The target is the divalent-cation tolerance protein CutA from Vibrio.

Target sequence: MTETPFCMVLTTINSQEGCQAIVSRLLSAQLVACIQTLPINSHYRWEGEICTDQEILLLMKTQSRHYQAVELAIREVHSYEIPQIIQIPVMDGFQAYLHWIETVTLHPEERG

Starting antibody Fv, numbered sequentially along each chain: VH: QVQLQQPGAELVKPGASVKVSCKASGYTYDVYITYWVKQRPGQGLEWIGRIFALNGVTNYNQKFKGKATLTVDKSSSTAYMQLSSLTSEDSAVYYCAIDDPLIIFTMRYWGQGTSVTVSS VL: DIVMTQSQKFMSTSVGDRVSVTCKASQNIYDFFAWYQQKPGQSPKALIYSASNRLSGVPDRFTGSGSGTDFTLTISNVQSEDLAEYFCQQVYDLTRTFGAGTKLELK

Predicted complex (target, then binder):
């Protein structure tokens, strides 16, 4: 057993328009329960240089079983060729909150 | 009801360009991806590409890069595919389609197709 | 690109029969897979999403099965209106490729 039932998914984007595209697509598909956004400064090495960019960090909460669909949905609407998309397992949490994540991210065939 | 309306036919000359429209009704345009598909007479379905209206992000089958250009007009809920430098190989039916926001990735709703005929 | 192979271009059947249309992916695509039906002169119609789930309005004689690389559409108790062309599609990658199609014909 190597996978917990819940996870966070992180991605970043360099514009409010791009952020809205990801938020709209993922929430409309009910693939994630919520998306929190933060303005960030990104520092990284690219082609031998240290670069700094202003970006928006998106923190998504969902069930681990949805990760592959979440990754694909982000890639569909993300403007970067190689966007950051990573999964962070949720080891434990307030059970009512975790249950809420489960109930709002059901597959279409699981809804009454 | 979700509906996609395409013109029925376009007759064009070799070397010209044509712009096929796909007008959507019955849904919120900014949460759907529009897909385009080619079908030559008696042949199978060929993926051309897709566009997300909210931010204009596209992806093309490598085979159609330089041939097809996808755009959207959000104010009229209309997607467009422009085909350039037309040859007889471009004579086909062209469909637009969209997914369902709750069953994404699957081309749920289809237009009736536009028959493009390239004649000398 | 992920290649989707439908090995049978044509299949002959009779009303009342059980027929299976197969499709093989060139790599693991999990259940990111759909089936479409196209009748002559009509647009394609989505039948199955996520490999095994029928869209609303699709008769229960249509059953999708498989995951990974091997996928099957089974039509039990074939009806005359089921005589059509069937296309598989992978929806795992950004470029959504179709199989070449399988035409179902009457004997």
């Amino acid at each position: 057993m190597t996978e917990t039932p819940f996870c966070m998914v992180l991605t970043t984007i360099n514009s409010q328009e791009g952020c809205q595209a990801i938020v709209s697509r993922l929430l409309s598909a009910q693939l994630v329960a919520c998306i929190q956004t933060l303005p960030i400064n990104s520092h990284y090495r690219w082609e031998g240089e240290i670069c700094t960019d202003q970006e928006i960090l998106l923190l998504m909460k969902t069930q681990s079983r949805h990760y592959q669909a979440v990754e694909l949905a982000i890639r569909e609407v993300h403007s970067y060729e190689i966007p950051q998309i990573i999964q962070i397992p949720v080891m434990d949490g307030f059970q009512a909150y975790l249950h809420w994540i489960e109930t709002v991210t059901l597959h279409p065939e699981e809804r009454g | 009801q979700v509906q996609l309306q395409q013109p029925g036919a376009e007759l064009v000359k070799p070397g010209a360009s044509v712009k096929v429209s796909c007008k959507a009704s019955g849904y919120t345009y900014d949460v759907y991806i529009t897909y385009w598909v080619k079908q030559r007479p008696g042949q199978g379905l060929e993926w051309i590409g897709r566009i997300f209206a909210l931010n204009g992000v596209t992806n093309y089958n490598q085979k159609f890069k330089g041939k097809a250009t996808l755009t959207v007009d959000k104010s009229s809920s209309t997607a467009y595919m422009q085909l350039s430098s037309l040859t007889s190989e471009d004579s086909a039916v062209y469909y637009c389609a969209i997914d369902d926001p709750l069953i994404i990735f699957t081309m749920r709703y289809w237009g009736q197709g536009t028959s493009v005929t390239v004649s000398s | 690109d992920i290649v989707m192979t439908q090995s049978q271009k044509f299949m002959s059947t009779s009303v009342g029969d059980r027929v299976s249309v197969t499709c093989k992916a060139s790599q693991n695509i999990y259940d990111f897979f759909a089936w479409y039906q196209q009748k002559p002169g009509q647009s394609p119609k989505a039948l199955i999403y996520s490999a095994s789930n029928r869209l609303s309005g699709v008769p229960d004689r249509f059953t999708g099965s498989g995951s990974g690389t091997d996928f099957t559409l089974t039509i039990s108790n074939v009806q005359s209106e089921d005589l059509a062309e069937y296309f598989c599609q992978q929806v795992y990658d950004l470029t959504r490729t179709f199989g070449a199609g399988t035409k179902l014909e009457l004997k």

All structures and binding effects here are inferred by computation, not observed.

## Round 1: light-chain L94Y

Light-chain L94, in CDR-L3, packs against target R75 and E76. If it became tyrosine, binding would probably be severely compromised. Y94 only grazes R75, suggesting that the ring cannot settle where leucine fits. The starting design remains the template.

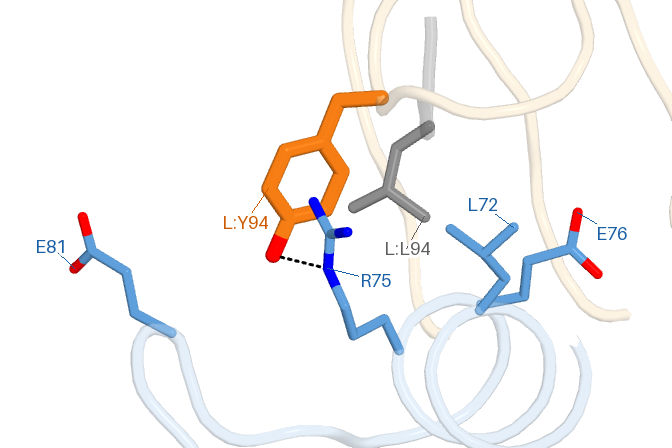
Light-chain L94Y near target L72, R75 and E76, with the old side chain gray, the new one orange and target residues blue. Dashes in these pictures mark polar contacts in a single prediction; the text follows the consensus of the predictions, so the two can differ.

## Round 2: heavy-chain V31W

Heavy-chain V31, in CDR-H1, touches target S28 and hydrogen-bonds through its backbone to R25. Tryptophan enters as a predicted regression from the template. It keeps those contacts, reaches S24 and hydrogen-bonds to S28, while heavy-chain V57 loses target H78. The extra bulk may shift the fit elsewhere.

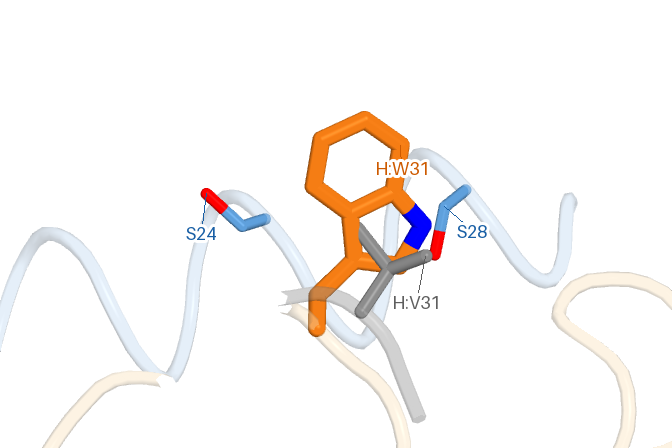
Heavy-chain V31W beside target S24 and S28.

## Round 3: heavy-chain F52Y/D99N and light-chain Y49H

Heavy-chain F52 lies against target A21, R25 and V77, and heavy-chain D99 forms a salt bridge with R25 near the like-charged E76. Light-chain Y49 hydrogen-bonds to target E109. After the three swaps, predicted affinity is lower.

Y52 adds a hydrogen bond to the A21 backbone, H49 moves to R111 and G112, and N99 holds R25 by only a hydrogen bond. Losing the salt bridge may be costly, but no swap is isolated.

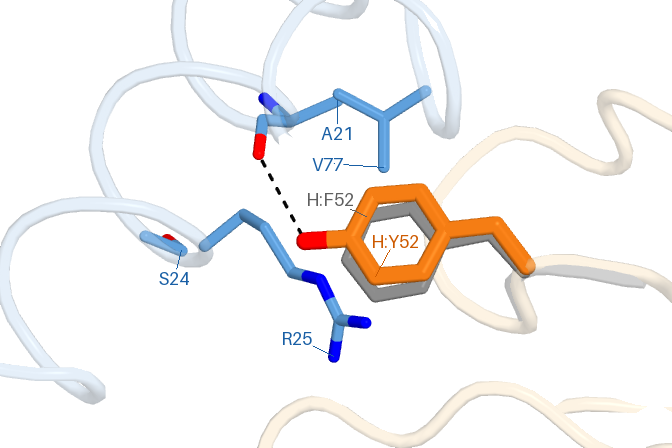
Heavy-chain F52Y among target A21, S24, R25 and V77.

## Round 4: light-chain Y30N

Light-chain Y30, in CDR-L1, has no steady contact with the target. With asparagine there, binding would probably improve. N30 hydrogen-bonds to target Q68, so a short amide may suit this polar edge better than a ring. The variant becomes the template.

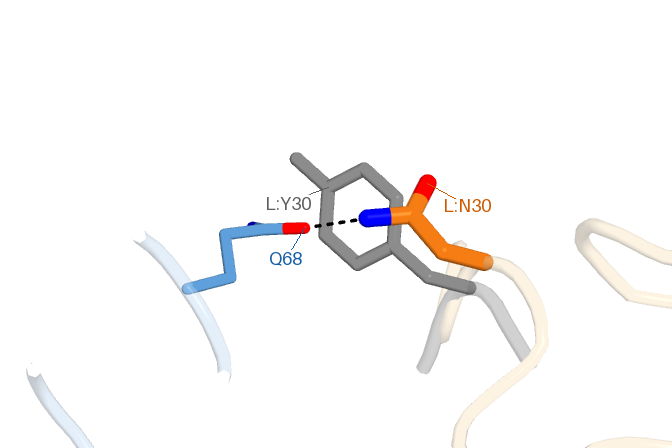
Light-chain Y30N beside target Q68.

## Round 5: heavy-chain L54R/F105L and light-chain L94F

Heavy-chain L54 touches target Q20 and A21, heavy-chain F105 rests on A69, L72, A73 and E76, and light-chain L94 meets R75 and E76. The combination is a large predicted regression. No reliable binding arrangement emerges, so contacts cannot explain it. Disturbing three packing sites together may be too much.

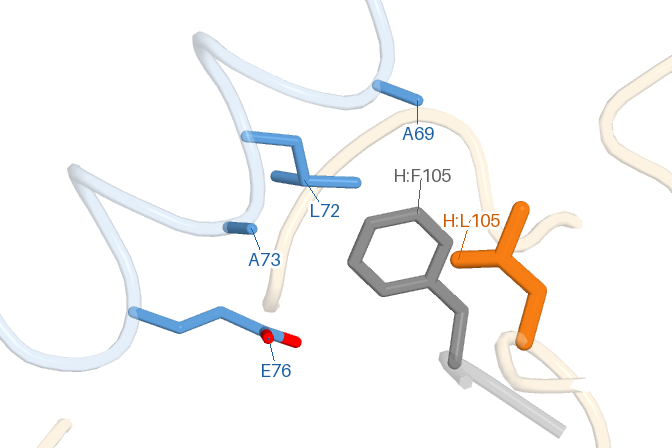
Heavy-chain F105L, laid onto the earlier design's pose, with target A69, L72, A73 and E76.

## Round 6: heavy-chain F105L

This time heavy-chain F105, the CDR-H3 ring spanning target A69 to E76, changes alone. After the swap, expected affinity is lower. Leucine retains only L72. The small alanines on this helix probably leave room that a broad ring fills better.

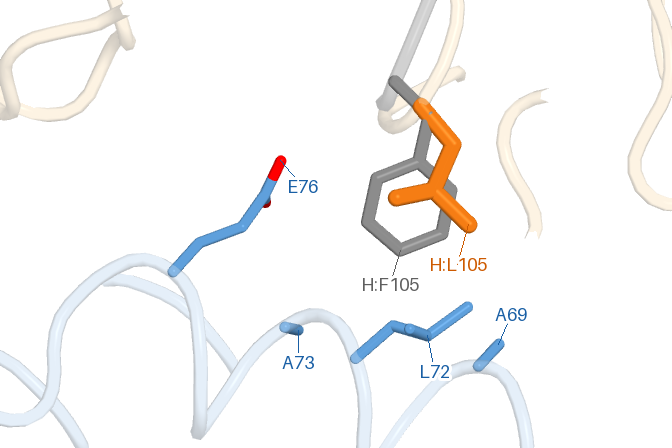
Heavy-chain F105L against target A69, L72, A73 and E76.

## Round 7: heavy-chain I33K

Heavy-chain I33, in CDR-H1, packs against both target R25 and E76. If lysine replaced it, binding would probably suffer. K33 forms a salt bridge with E76 but brings positive charge close to R25, and heavy-chain I103 loses target P108. Repulsion likely outweighs the new pairing.

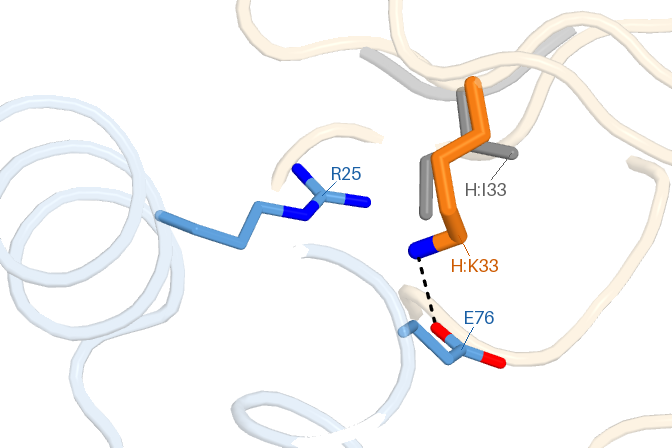
Heavy-chain I33K near target R25 and E76.

## Round 8: light-chain L94N

Light-chain L94, lying against target R75 and E76, becomes a polar residue of similar size. The result is a modelled step down from the template. N94 merely brushes L72 and R75, and light-chain D93 loses its salt bridge to R75. Together with tyrosine, this suggests the site favors leucine's compact, nonpolar shape.

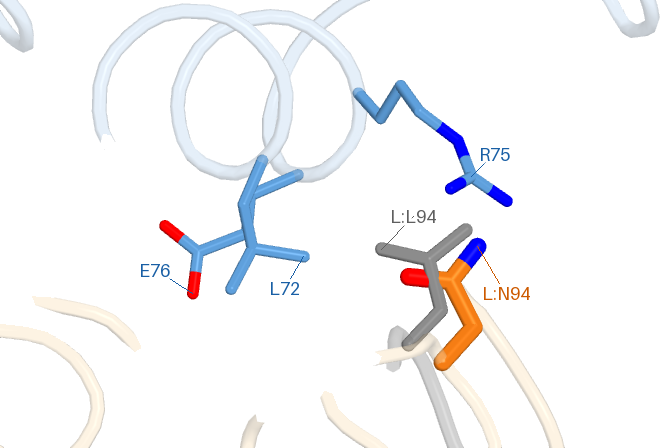
Light-chain L94N near target L72, R75 and E76.

## Round 9: heavy-chain I33F and light-chain N53S/L55F

Heavy-chain I33 contacts target R25 and E76. In CDR-L2, light-chain N53 touches target E109, while L55 makes no lasting contact. After these swaps, predicted affinity is higher, and all three join Y30N in the template.

F33 extends its packing to V77, S53 scarcely reaches E109, and F55 stays off the target. Elsewhere, heavy-chain R50 gains a salt bridge to target E76, P101 a backbone hydrogen bond to A29, and L102 contact with P108, although a few other contacts go. The interface may be seated better, but no single swap can take the credit.

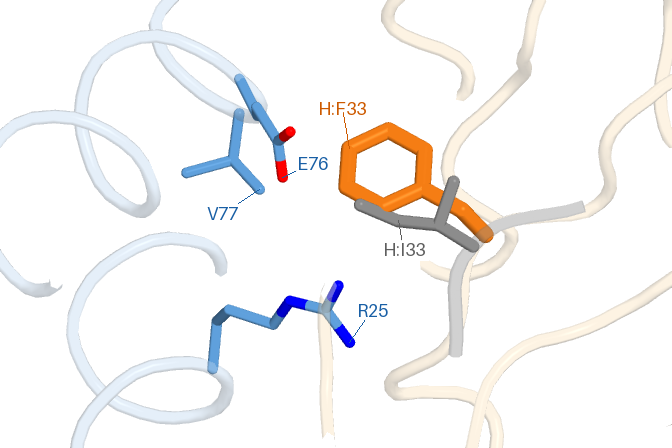
Heavy-chain I33F with target R25, E76 and V77.

## Round 10: heavy-chain T106V

Heavy-chain T106, in CDR-H3, has no consistent target contact. Valine would probably leave binding about the same. It has a similar shape and also stays clear of the target, so the lost hydroxyl seems unimportant. The template stands.

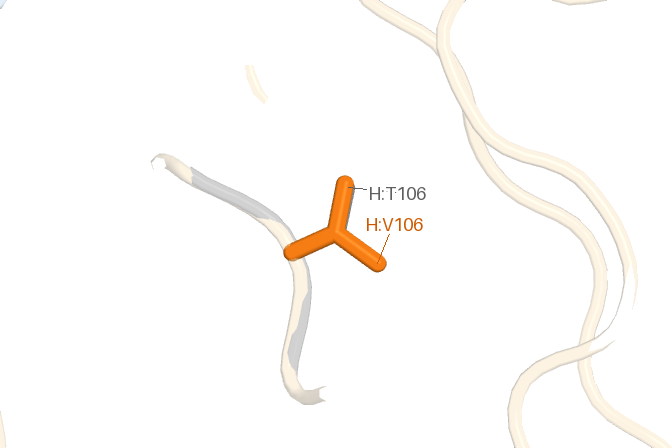
Heavy-chain T106V, with no target residue close enough to draw.

## Round 11: heavy-chain R108L

Heavy-chain R108 is another CDR-H3 residue without steady contact. Leucine registers as essentially no predicted change from the template and is not kept. It does not engage the target either, so the charge here appears dispensable.

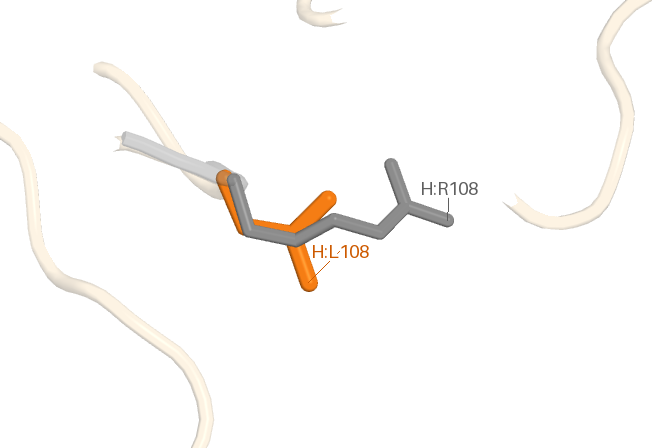
Heavy-chain R108L, with no target residue near enough to show.

## Round 12: heavy-chain F33D

Heavy-chain F33 covers target R25, E76 and V77. After the swap to aspartate, computed affinity is lower. D33 pairs with R25 but sits near the like-charged E76, and heavy-chain R50 loses its salt bridge to E76. This mirrors lysine: either charge attracts one target neighbor and probably repels the other.

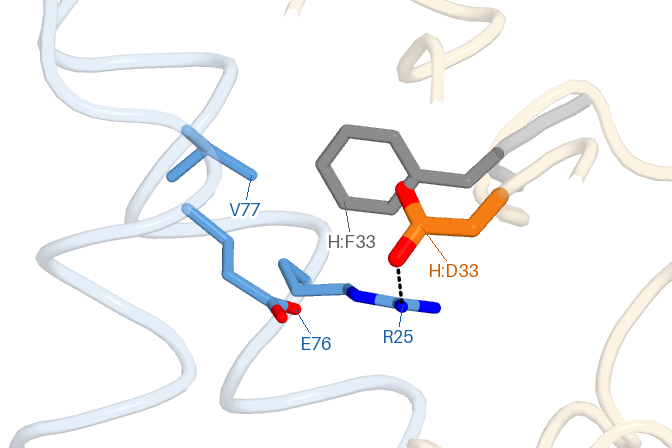
Heavy-chain F33D near target R25, E76 and V77.

## Round 13: heavy-chain L54F

Heavy-chain L54, in CDR-H2, rests on target Q20 and A21. With phenylalanine, binding would probably be little affected. The ring touches the same two residues, so its added size seems to buy nothing. The template keeps leucine.

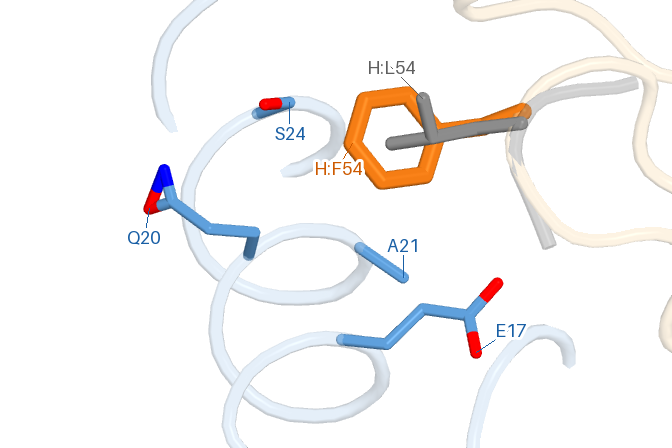
Heavy-chain L54F beside target E17, Q20, A21 and S24.

## Round 14: heavy-chain R108L and light-chain F33L/R96I

Heavy-chain R108 and light-chain F33 have no regular target contact, whereas light-chain R96 forms a salt bridge with target E76. The trio is predicted to be level with the template and is not carried forward.

None of the new side chains holds the target, but heavy-chain N59 gains a hydrogen bond to the E76 backbone, and light-chain S53 one to E109. These may offset the lost bridge, or heavy-chain R50 may be partner enough for E76.

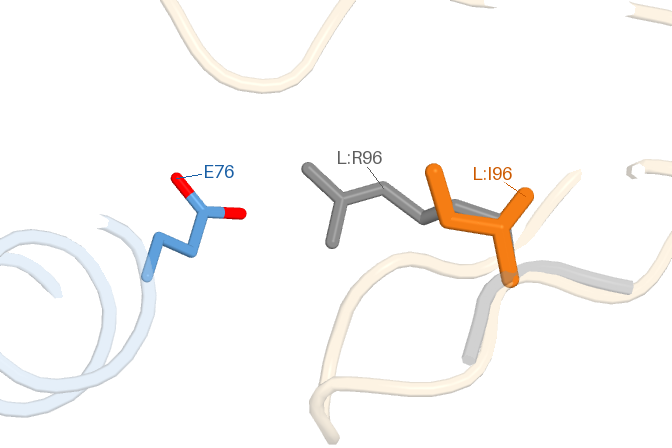
Light-chain R96I beside target E76.

## Round 15: heavy-chain F105V

Heavy-chain F105 packs across target A69, L72, A73 and E76. After the swap to valine, predicted affinity is far lower, and the complex cannot be modelled with confidence. Leucine and now the smaller valine suggest that this position is an anchor that needs its bulk.

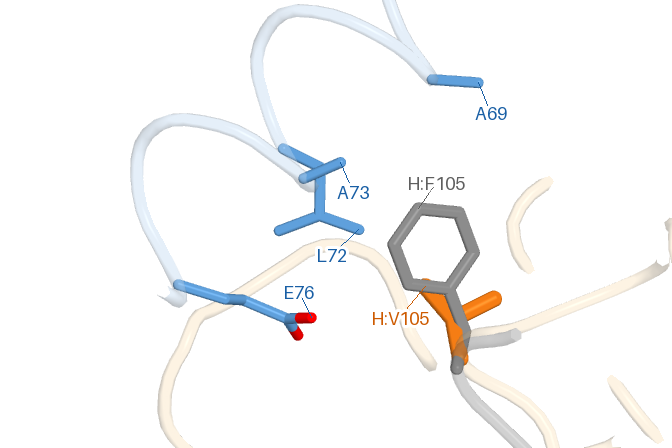
Heavy-chain F105V with target A69, L72, A73 and E76.

## Round 16: heavy-chain F33A

Alanine removes the heavy-chain F33 ring from target R25, E76 and V77. Binding would probably stay much the same. A33 hardly reaches R25, but heavy-chain N55 regains a hydrogen bond to the target's V77 backbone, and V57 recovers H78 and S79, perhaps compensating. Staying uncharged appears to matter more here than size, which cautions against crediting round 9 to the ring. The template retains F33.

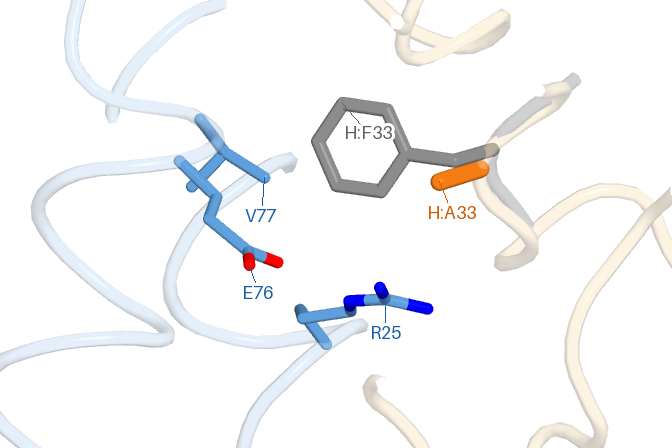
Heavy-chain F33A near target R25, E76 and V77.

## Round 17: light-chain Y92F

Light-chain Y92, in CDR-L3, only skims target L72. Phenylalanine comes out about even with the template in prediction and is not adopted. It skims L72 in the same way, so the hydroxyl likely contributes little.

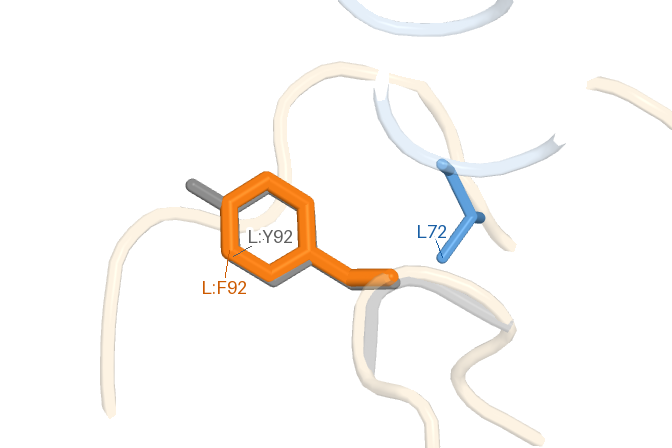
Light-chain Y92F beside target L72.

## The resulting design

The best design is the round 9 template, carrying heavy-chain I33F and light-chain Y30N/N53S/L55F. It is predicted to bind far better than the start, with a confidently modelled interface. The hydrogen bond from light-chain N30 to target Q68 is not among its steady contacts, so that explanation remains tentative.

Final sequence: VH: QVQLQQPGAELVKPGASVKVSCKASGYTYDVYFTYWVKQRPGQGLEWIGRIFALNGVTNYNQKFKGKATLTVDKSSSTAYMQLSSLTSEDSAVYYCAIDDPLIIFTMRYWGQGTSVTVSS VL: DIVMTQSQKFMSTSVGDRVSVTCKASQNINDFFAWYQQKPGQSPKALIYSASSRFSGVPDRFTGSGSGTDFTLTISNVQSEDLAEYFCQQVYDLTRTFGAGTKLELK

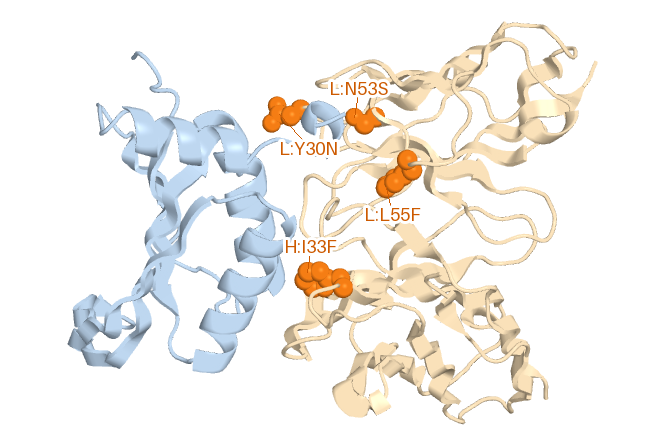
The final complex, with the target pale blue, the binder pale orange and side chains that differ from the start as orange spheres.

## What CutA wants from a binder

The predictions favor nonpolar packing on the target helices bearing R25 and E76. The clearest preferences are a broad ring at heavy-chain 105, over target A69, L72 and A73, and leucine at light-chain 94, against R75 and E76. Heavy-chain F52 and I104 and light-chain F32 extend the packing, though none is tested alone.

Heavy-chain 33, which faces both target R25 and E76, is best left uncharged, with phenylalanine and alanine faring alike. Those target charges are met from other positions: heavy-chain D99 pairs with R25, and heavy-chain R50 and light-chain R96 with E76, the last apparently expendable. At light-chain 30, asparagine is favored over tyrosine, while heavy-chain 54, 106 and 108 and light-chain 92 tolerate the swaps tried singly.

The predictions argue against shrinking heavy-chain 105, charging heavy-chain 33, putting tryptophan at heavy-chain 31, or replacing light-chain L94 with tyrosine or asparagine. A new hydrogen bond or salt bridge is not enough if it comes with a nearby like charge or a poorer fit.